Target, an SMP-LTD domain-containing protein from Hamiltosporidium: MKITEYTTGYLIPIKISIPLFSFETKFVYNIKSSLNLETFIDILLVEFKSSITRRTIKESSLKNVKELLKYQISHQIHYFNSLINNPRIRDTSYDVPLIISIEKESISIKENIVLPSFINYEIEIFCNDFCIENNVSTEFSGEMSFSLREQIMCFFANISQEMSENTSNVS

Starting binder, a nanobody: QVQLVESGGGLVQAEGSLRLSCLVSGDRFSRALLGWYRQAPGKQREFVARISIGGDTLYADSVRGRFTISKDNSKKTLYLQMGSLQPEDTAVYYCRLVSHRDYWGQGTQVTVSS

Predicted structure:
Amino acid sequence: MKITEYTTGYLIPIKISIPLFSFETKFVYNIKSSLNLETFIDILLVEFKSSITRRTIKESSLKNVKELLKYQISHQIHYFNSLINNPRIRDTSYDVPLIISIEKESISIKENIVLPSFINYEIEIFCNDFCIENNVSTEFSGEMSFSLREQIMCFFANISQEMSENTSNVS
Amino acid sequence: QVQLVESGGGLVQAEGSLRLSCLVSGDRFSRALLGWYRQAPGKQREFVARISIGGDTLYADSVRGRFTISKDNSKKTLYLQMGSLQPEDTAVYYCRLVSHRDYWGQGTQVTVSS
Repeated sequence: MKITEYTTGYLIPIKISIPLFSFETKFVYNIKSSLNLETFIDILLVEFKSSITRRTIKESSLKNVKELLKYQISHQIHYFNSLINNPRIRDTSYDVPLIISIEKESISIKENIVLPSFINYEIEIFCNDFCIENNVSTEFSGEMSFSLREQIMCFFANISQEMSENTSNVS
Repeated sequence: QVQLVESGGGLVQAEGSLRLSCLVSGDRFSRALLGWYRQAPGKQREFVARISIGGDTLYADSVRGRFTISKDNSKKTLYLQMGSLQPEDTAVYYCRLVSHRDYWGQGTQVTVSS
């Protein structure tokens, strides 16, 4: 992925789960990408088809999967967009306490860090540099960056939820 | 190791201007998120401005239009041009570098008199 694709947008962590087909994936999505959502979903459908291996899938089932992908992605985009456009989140840079946690075979790293909120593609550069400085394979930097972005979004959600709890009693 | 040294602070009259500089030692400057923060007496440290690796900027609402963040990769220096200064801008100003670790300068005092 080219660095220039990240210079003009916000990057959000998206998770997809289609349990009926044991299909799960996660990726970082640029809200301001020039690639429209329909084209992106068609690309994901190709990945889905290859993940179910040798099976021929009914057209009606593929149509249902496509609608589920649209729903999950659009819902997360709308949710995250509403978080980052909240003036208290949008107009302020927070210091976000984060945890780096890598648990693989012979590697175990857990470190507390603090990053400013709304770090764009710098999170991926941070994670790559972190791996190099700690003599950890850079193959883990992608999983690390996704985790950090998730933690930042949870931080934003907690701020937003605190405002809602002051005005709502819904459970 | 990375060290950050701010300069350019001082006393200035309201509506005046100052330019802050932050010289960064080490090899992380061009691969880092860079920013300015400030802390007024009795207040929490607050965000002022940041500049991304690619040059995209973000400003706090209180300074947008009056302050300009910029950087010079060849000089490893981060700048904050402050214009139309008001007494409310009085604070210690800190530069920050975020790479694989979070680095802060020692701060420089800016005092705006009415």

The site combines a helix bearing acidic Glu122, Asp129 and Glu133 with a hydrophobic patch around Pro116 and Ile119, plus Asp95 on a strand. Binder Arg28, Arg31 and Arg96 form salt bridges to the target, while binder Leu33, Ile53 and Val98 supply nonpolar packing. Numbering is sequential along each chain and follows no antibody scheme. All complexes are modeled, and every binding outcome is a prediction drawn from them, not a measurement.

The first candidate is L33F/R96F. In CDR1, Leu33 rests against target Ile119 and Glu122; in CDR3, Arg96 pairs with target Asp95 and touches Pro116. If these substitutions are applied, predicted binding goes down sharply, and the starting design is retained. The variant cannot be placed reliably on the target. Added bulk at 33 or loss of the salt bridge could be responsible.

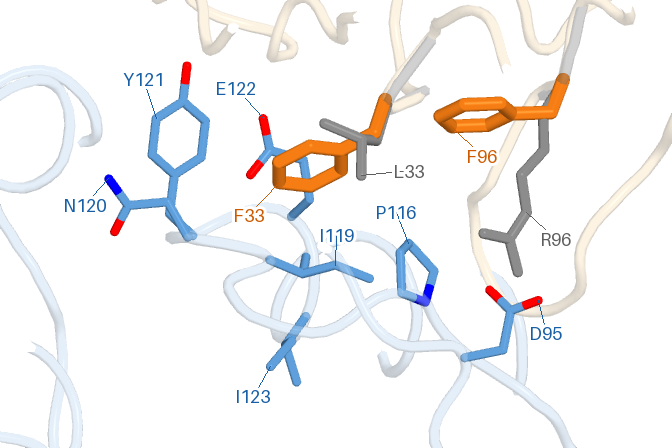
L33F/R96F laid onto the earlier pose near target Asp95, Pro116, Ile119 and Glu122, with old side chains gray, new ones orange and target residues blue. Dashes in these pictures mark polar contacts in a single prediction; only those that persist from model to model count as bonds in the text.

V98I/S99N alters CDR3, where Val98 contacts target Pro116 and Ser99 grazes target Phe126. If it is made, binding is predicted to be better, and this becomes the running best. Ile98 keeps the proline contact, and Asn99 lies against the phenylalanine. The pose shifts, bringing binder Arg50 to target Pro116 and binder Phe47 to target Met1. Fuller packing may explain the gain, though neither substitution is tested alone.

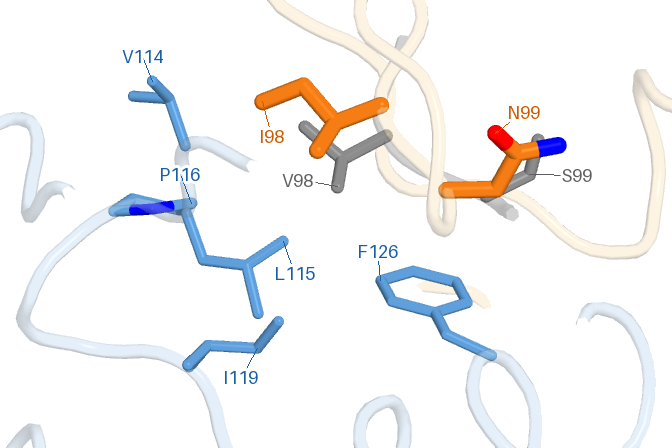
V98I/S99N beside target Pro116 and Phe126.

R50K/S52H changes CDR2. Arg50 touches target Pro116 and hydrogen-bonds to the Phe118 backbone, while Ser52 skims target Tyr121 and Glu122. For this variant, modeled binding deteriorates greatly, and the pair is dropped. No dependable pose emerges, so the contacts cannot show whether either substitution or their combination is at fault.

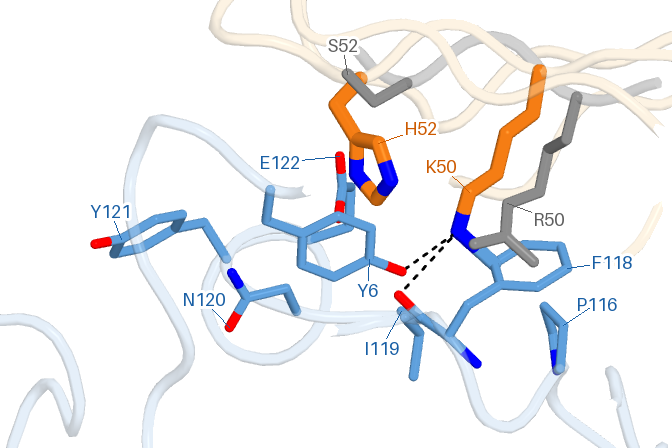
R50K/S52H near target Pro116, Phe118, Tyr121 and Glu122.

R28N/Y59L replaces Arg28 in CDR1, salt-bridged to target Glu133, and Tyr59 in CDR2, marginally in contact with target Met1. Relative to the running best, it makes the predicted interaction much weaker and is not kept. The binder's placement becomes uncertain. Losing a positive charge beside the acidic helix is plausibly costly, but the tyrosine may also matter.

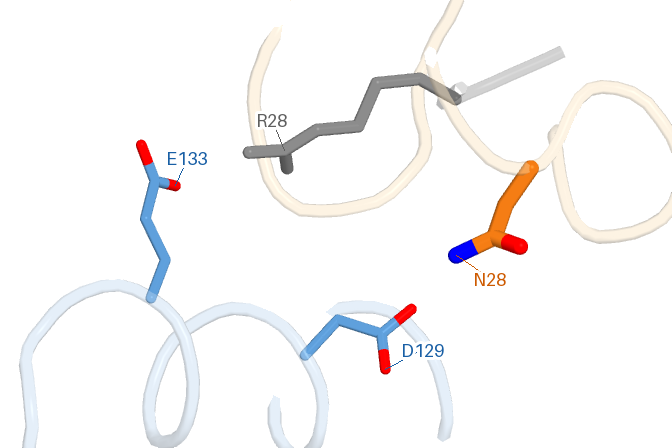
R28N beside target Asp129 and Glu133.

I53V/L58G shortens two CDR2 residues. Ile53 contacts target Glu122 and Ile125, with a backbone hydrogen bond to the former, and Leu58 leans on target Glu5 and Tyr6. The expected effect on affinity is beneficial, and both substitutions join the running best. Val53 preserves its predecessor's contacts, while Gly58 only brushes target Met1 and Lys2. In a shifted pose, binder Arg28 pairs with target Asp129, and binder Leu33 trades target Pro116 and Phe126 for Phe118. Removing bulk may let the loop settle more favorably, although the individual contributions are unresolved.

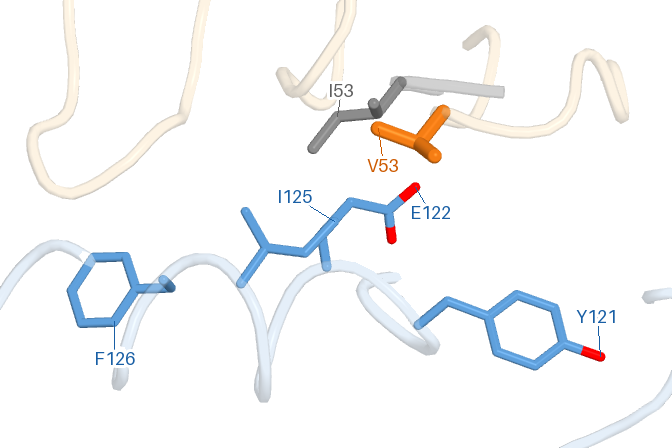
I53V beside target Glu122 and Ile125.

G58Q/N99F enlarges Gly58, near the target's N-terminus, and Asn99, now only lightly touching target Phe126. With this pair, computed affinity falls steeply, leaving the running best unchanged. No convincing complex is obtained. Either larger side chain might crowd the interface.

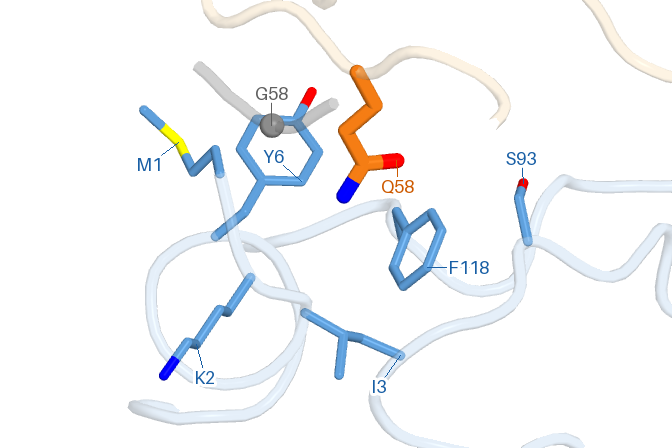
G58Q near target Met1, Lys2 and Tyr6.

R50K is next made alone. Binder Arg50 now hydrogen-bonds to the backbone of target Ile3 and Glu5 and lies against Tyr6 and Phe118. If lysine is introduced, predicted binding stays about flat, and arginine is retained. Lys50 keeps only the Phe118 contact, while binder Ile98 picks up target Leu115. Those backbone hydrogen bonds therefore seem dispensable in this setting.

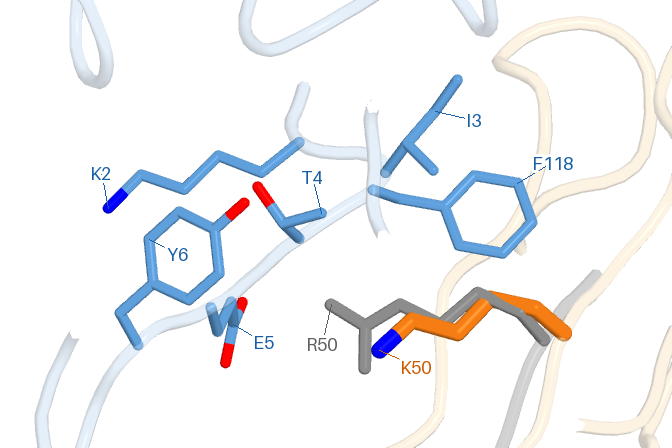
R50K among target Ile3, Glu5, Tyr6 and Phe118.

L33F/S52G changes Leu33, nestled against target Phe118, Ile119 and Glu122, and Ser52, which scarcely reaches target Tyr6 and Glu122. If it is made, binding is expected to be poorer, so it is set aside. Phe33 adds target Pro116 to its contacts, Gly52 makes little contact, and binder Arg50 loses its hydrogen bond to target Glu5. The ring may displace neighboring interactions, or glycine may loosen CDR2.

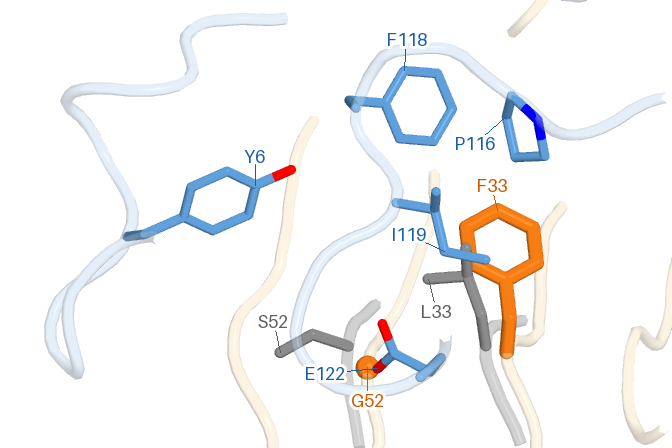
L33F/S52G near target Pro116, Phe118, Ile119 and Glu122.

D56N neutralizes a CDR2 aspartate that touches target Tyr6 and hydrogen-bonds to Thr7 and Thr8. For this variant, predicted binding deteriorates markedly, and Asp56 stays. Asn56 holds no consistent contact, and binder Arg50 and Tyr59 lose hydrogen bonds to the target's N-terminal backbone. Because size hardly changes, the carboxylate, a good acceptor for threonine hydroxyls, probably anchors this region.

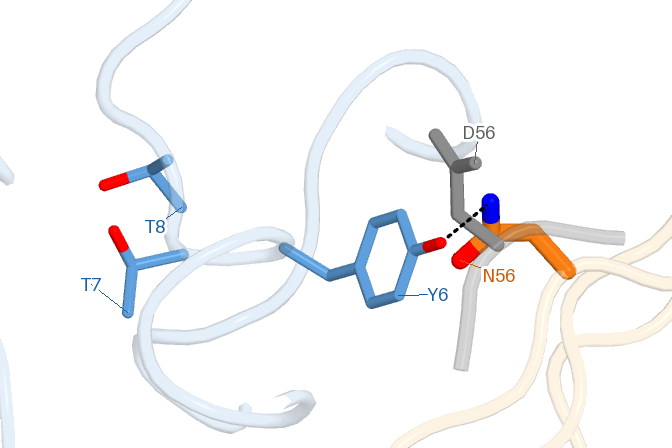
D56N beside target Tyr6, Thr7 and Thr8.

R28H/L33Y replaces Arg28, paired with target Asp129, and Leu33, seated on target Phe118, Ile119 and Glu122. Relative to the running best, it makes the modeled interaction far weaker and is discarded. His28 hardly reaches the aspartate, and Tyr33 exchanges target Phe118 for Pro116. Both the missing salt bridge and an ill-fitting ring could contribute.

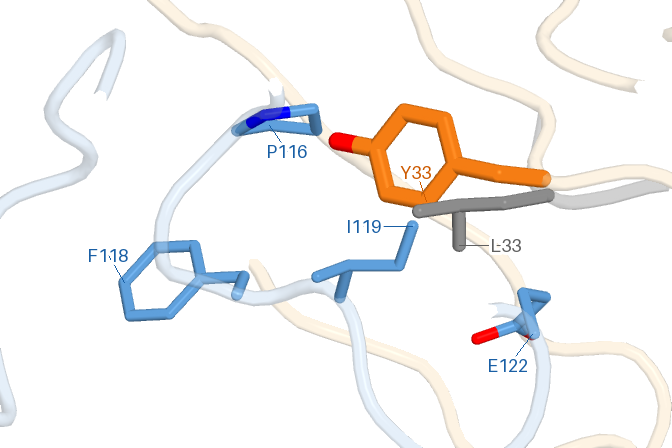
L33Y near target Pro116, Phe118, Ile119 and Glu122.

R31G removes a CDR1 side chain that lies along target Ile125 and forms a salt bridge with Asp129. The computed effect on affinity is strongly detrimental, and Arg31 is kept. Gly31 makes only glancing contact with target Glu122 and Ile125. Arginine appears to suit this helix by offering both an aliphatic stem and a charged tip; glycine may also make the loop more flexible.

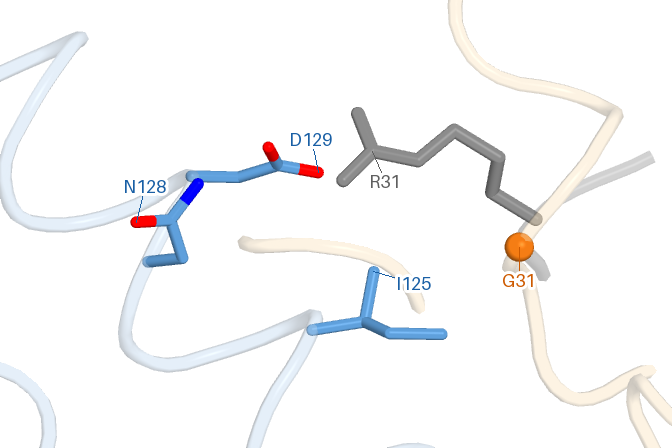
R31G beside target Ile125 and Asp129.

S52H, on its own, replaces the serine at the fringe of target Tyr6 and Glu122. With it, predicted affinity rises, and the candidate becomes the running best. His52 fits against target Tyr6, Phe118 and Glu122 and hydrogen-bonds to the glutamate. Binder Arg50 swaps its hydrogen bonds to the target backbone for a salt bridge with Glu5. The imidazole likely fills space between aromatic residues while satisfying a polar partner. Since neither half of R50K/S52H is harmful alone here, that earlier result may reflect the combination or the pose preceding I53V/L58G.

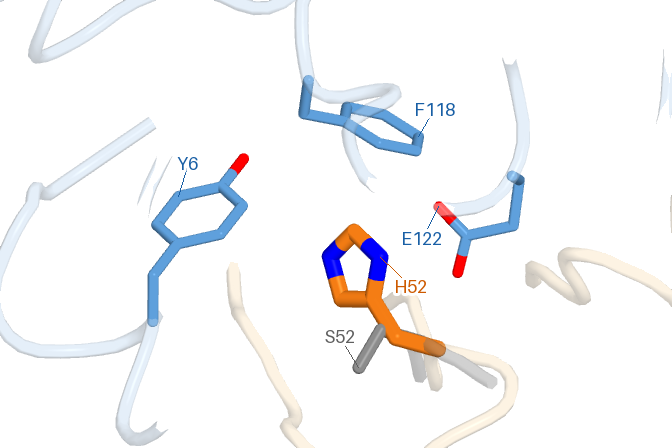
S52H among target Tyr6, Phe118 and Glu122.

R96E reverses the charge of the CDR3 residue paired with target Asp95. If it is applied, binding is predicted to go down heavily, and the running best stands. The model yields no trustworthy arrangement. Turning a salt bridge into an encounter between two acids is the likely cause, and loss of the same bridge could account for L33F/R96F.

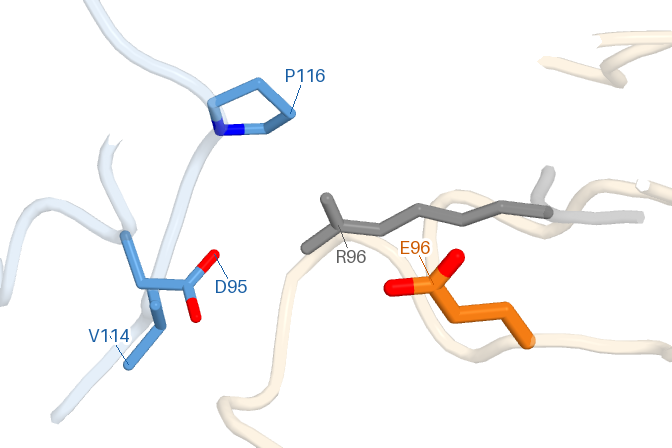
R96E near target Asp95, Val114 and Pro116.

H100Y alters a CDR3 histidine resting on target Asp129 and Glu133. If it is made, binding is expected to be poorer, and His100 remains. Tyr100 contacts target Phe126, Phe130 and Glu133 and hydrogen-bonds to the last. Elsewhere, binder Arg50 and Asp61 lose salt bridges to target Glu5 and Lys2, respectively. Accommodating the larger ring may cost more across the interface than it gains locally.

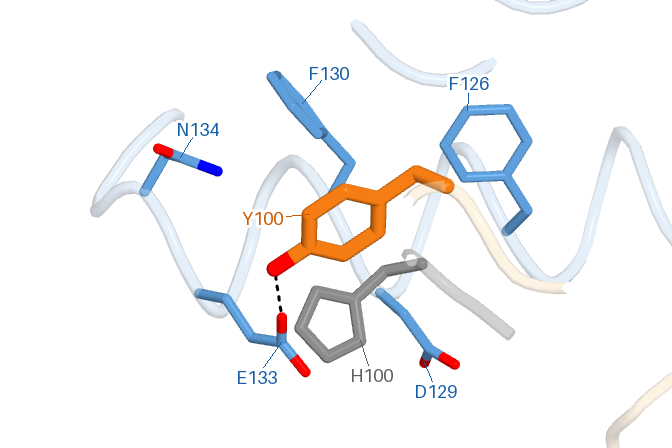
H100Y beside target Phe126, Asp129, Phe130 and Glu133.

L33Y/D56E enlarges Leu33, still against target Phe118, Ile119 and Glu122, and Asp56, which contacts target Glu5 through Thr7 and hydrogen-bonds to that threonine's backbone and side chain. For this variant, computed binding deteriorates severely, and neither substitution is adopted. Tyr33 again trades target Phe118 for Pro116, Glu56 bonds only to the backbone of target Thr8, and binder His52 loses its aromatic neighbors. Either side chain may be too large for the arrangement around CDR2.

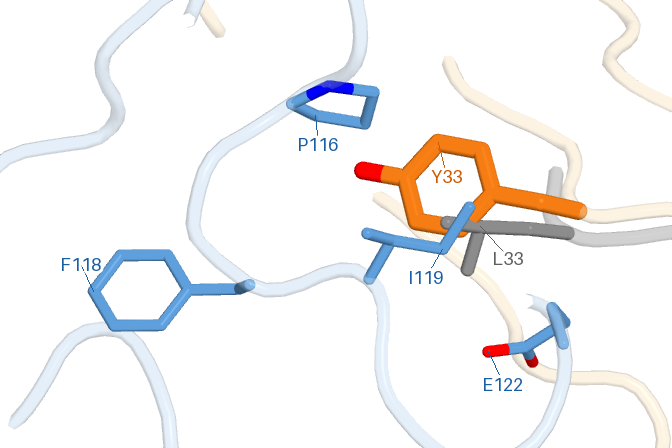
L33Y beside target Pro116, Phe118, Ile119 and Glu122.

The best design overall carries S52H/I53V/L58G/V98I/S99N, has a confidently modeled interface and is predicted to bind far better than the start: QVQLVESGGGLVQAEGSLRLSCLVSGDRFSRALLGWYRQAPGKQREFVARIHVGGDTGYADSVRGRFTISKDNSKKTLYLQMGSLQPEDTAVYYCRLINHRDYWGQGTQVTVSS

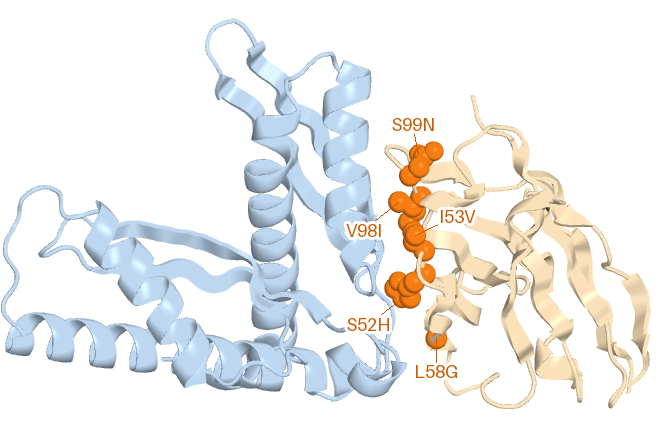
The whole final complex, with the target pale blue, the binder pale orange and side chains that differ from the start as orange spheres.

For this target, the predictions favor positive charge opposite its acids, most clearly binder Arg31 at target Asp129 and binder Arg96 at target Asp95. Binder Arg28 probably helps too, though it is changed only in pairs. In CDR2 they favor an aspartate at 56 to hydrogen-bond around target Thr7, and a histidine at 52 to span target Tyr6, Phe118 and Glu122, at least alongside the compact Val53 and Gly58. Binder position 50 accepts lysine as well as arginine when 52 is serine.

Packing is best served by moderately sized binder side chains: Leu33 against target Phe118 and Ile119, Ile98 (introduced with Asn99) against target Pro116, and His100 against the acidic helix. The predictions disfavor removing or reversing the key charges, neutralizing Asp56 and placing tyrosine at 100. Aromatic residues at 33 also appear best avoided, although each is tested with a second substitution. New local contacts seem to help only when the rest of the interface can accommodate them.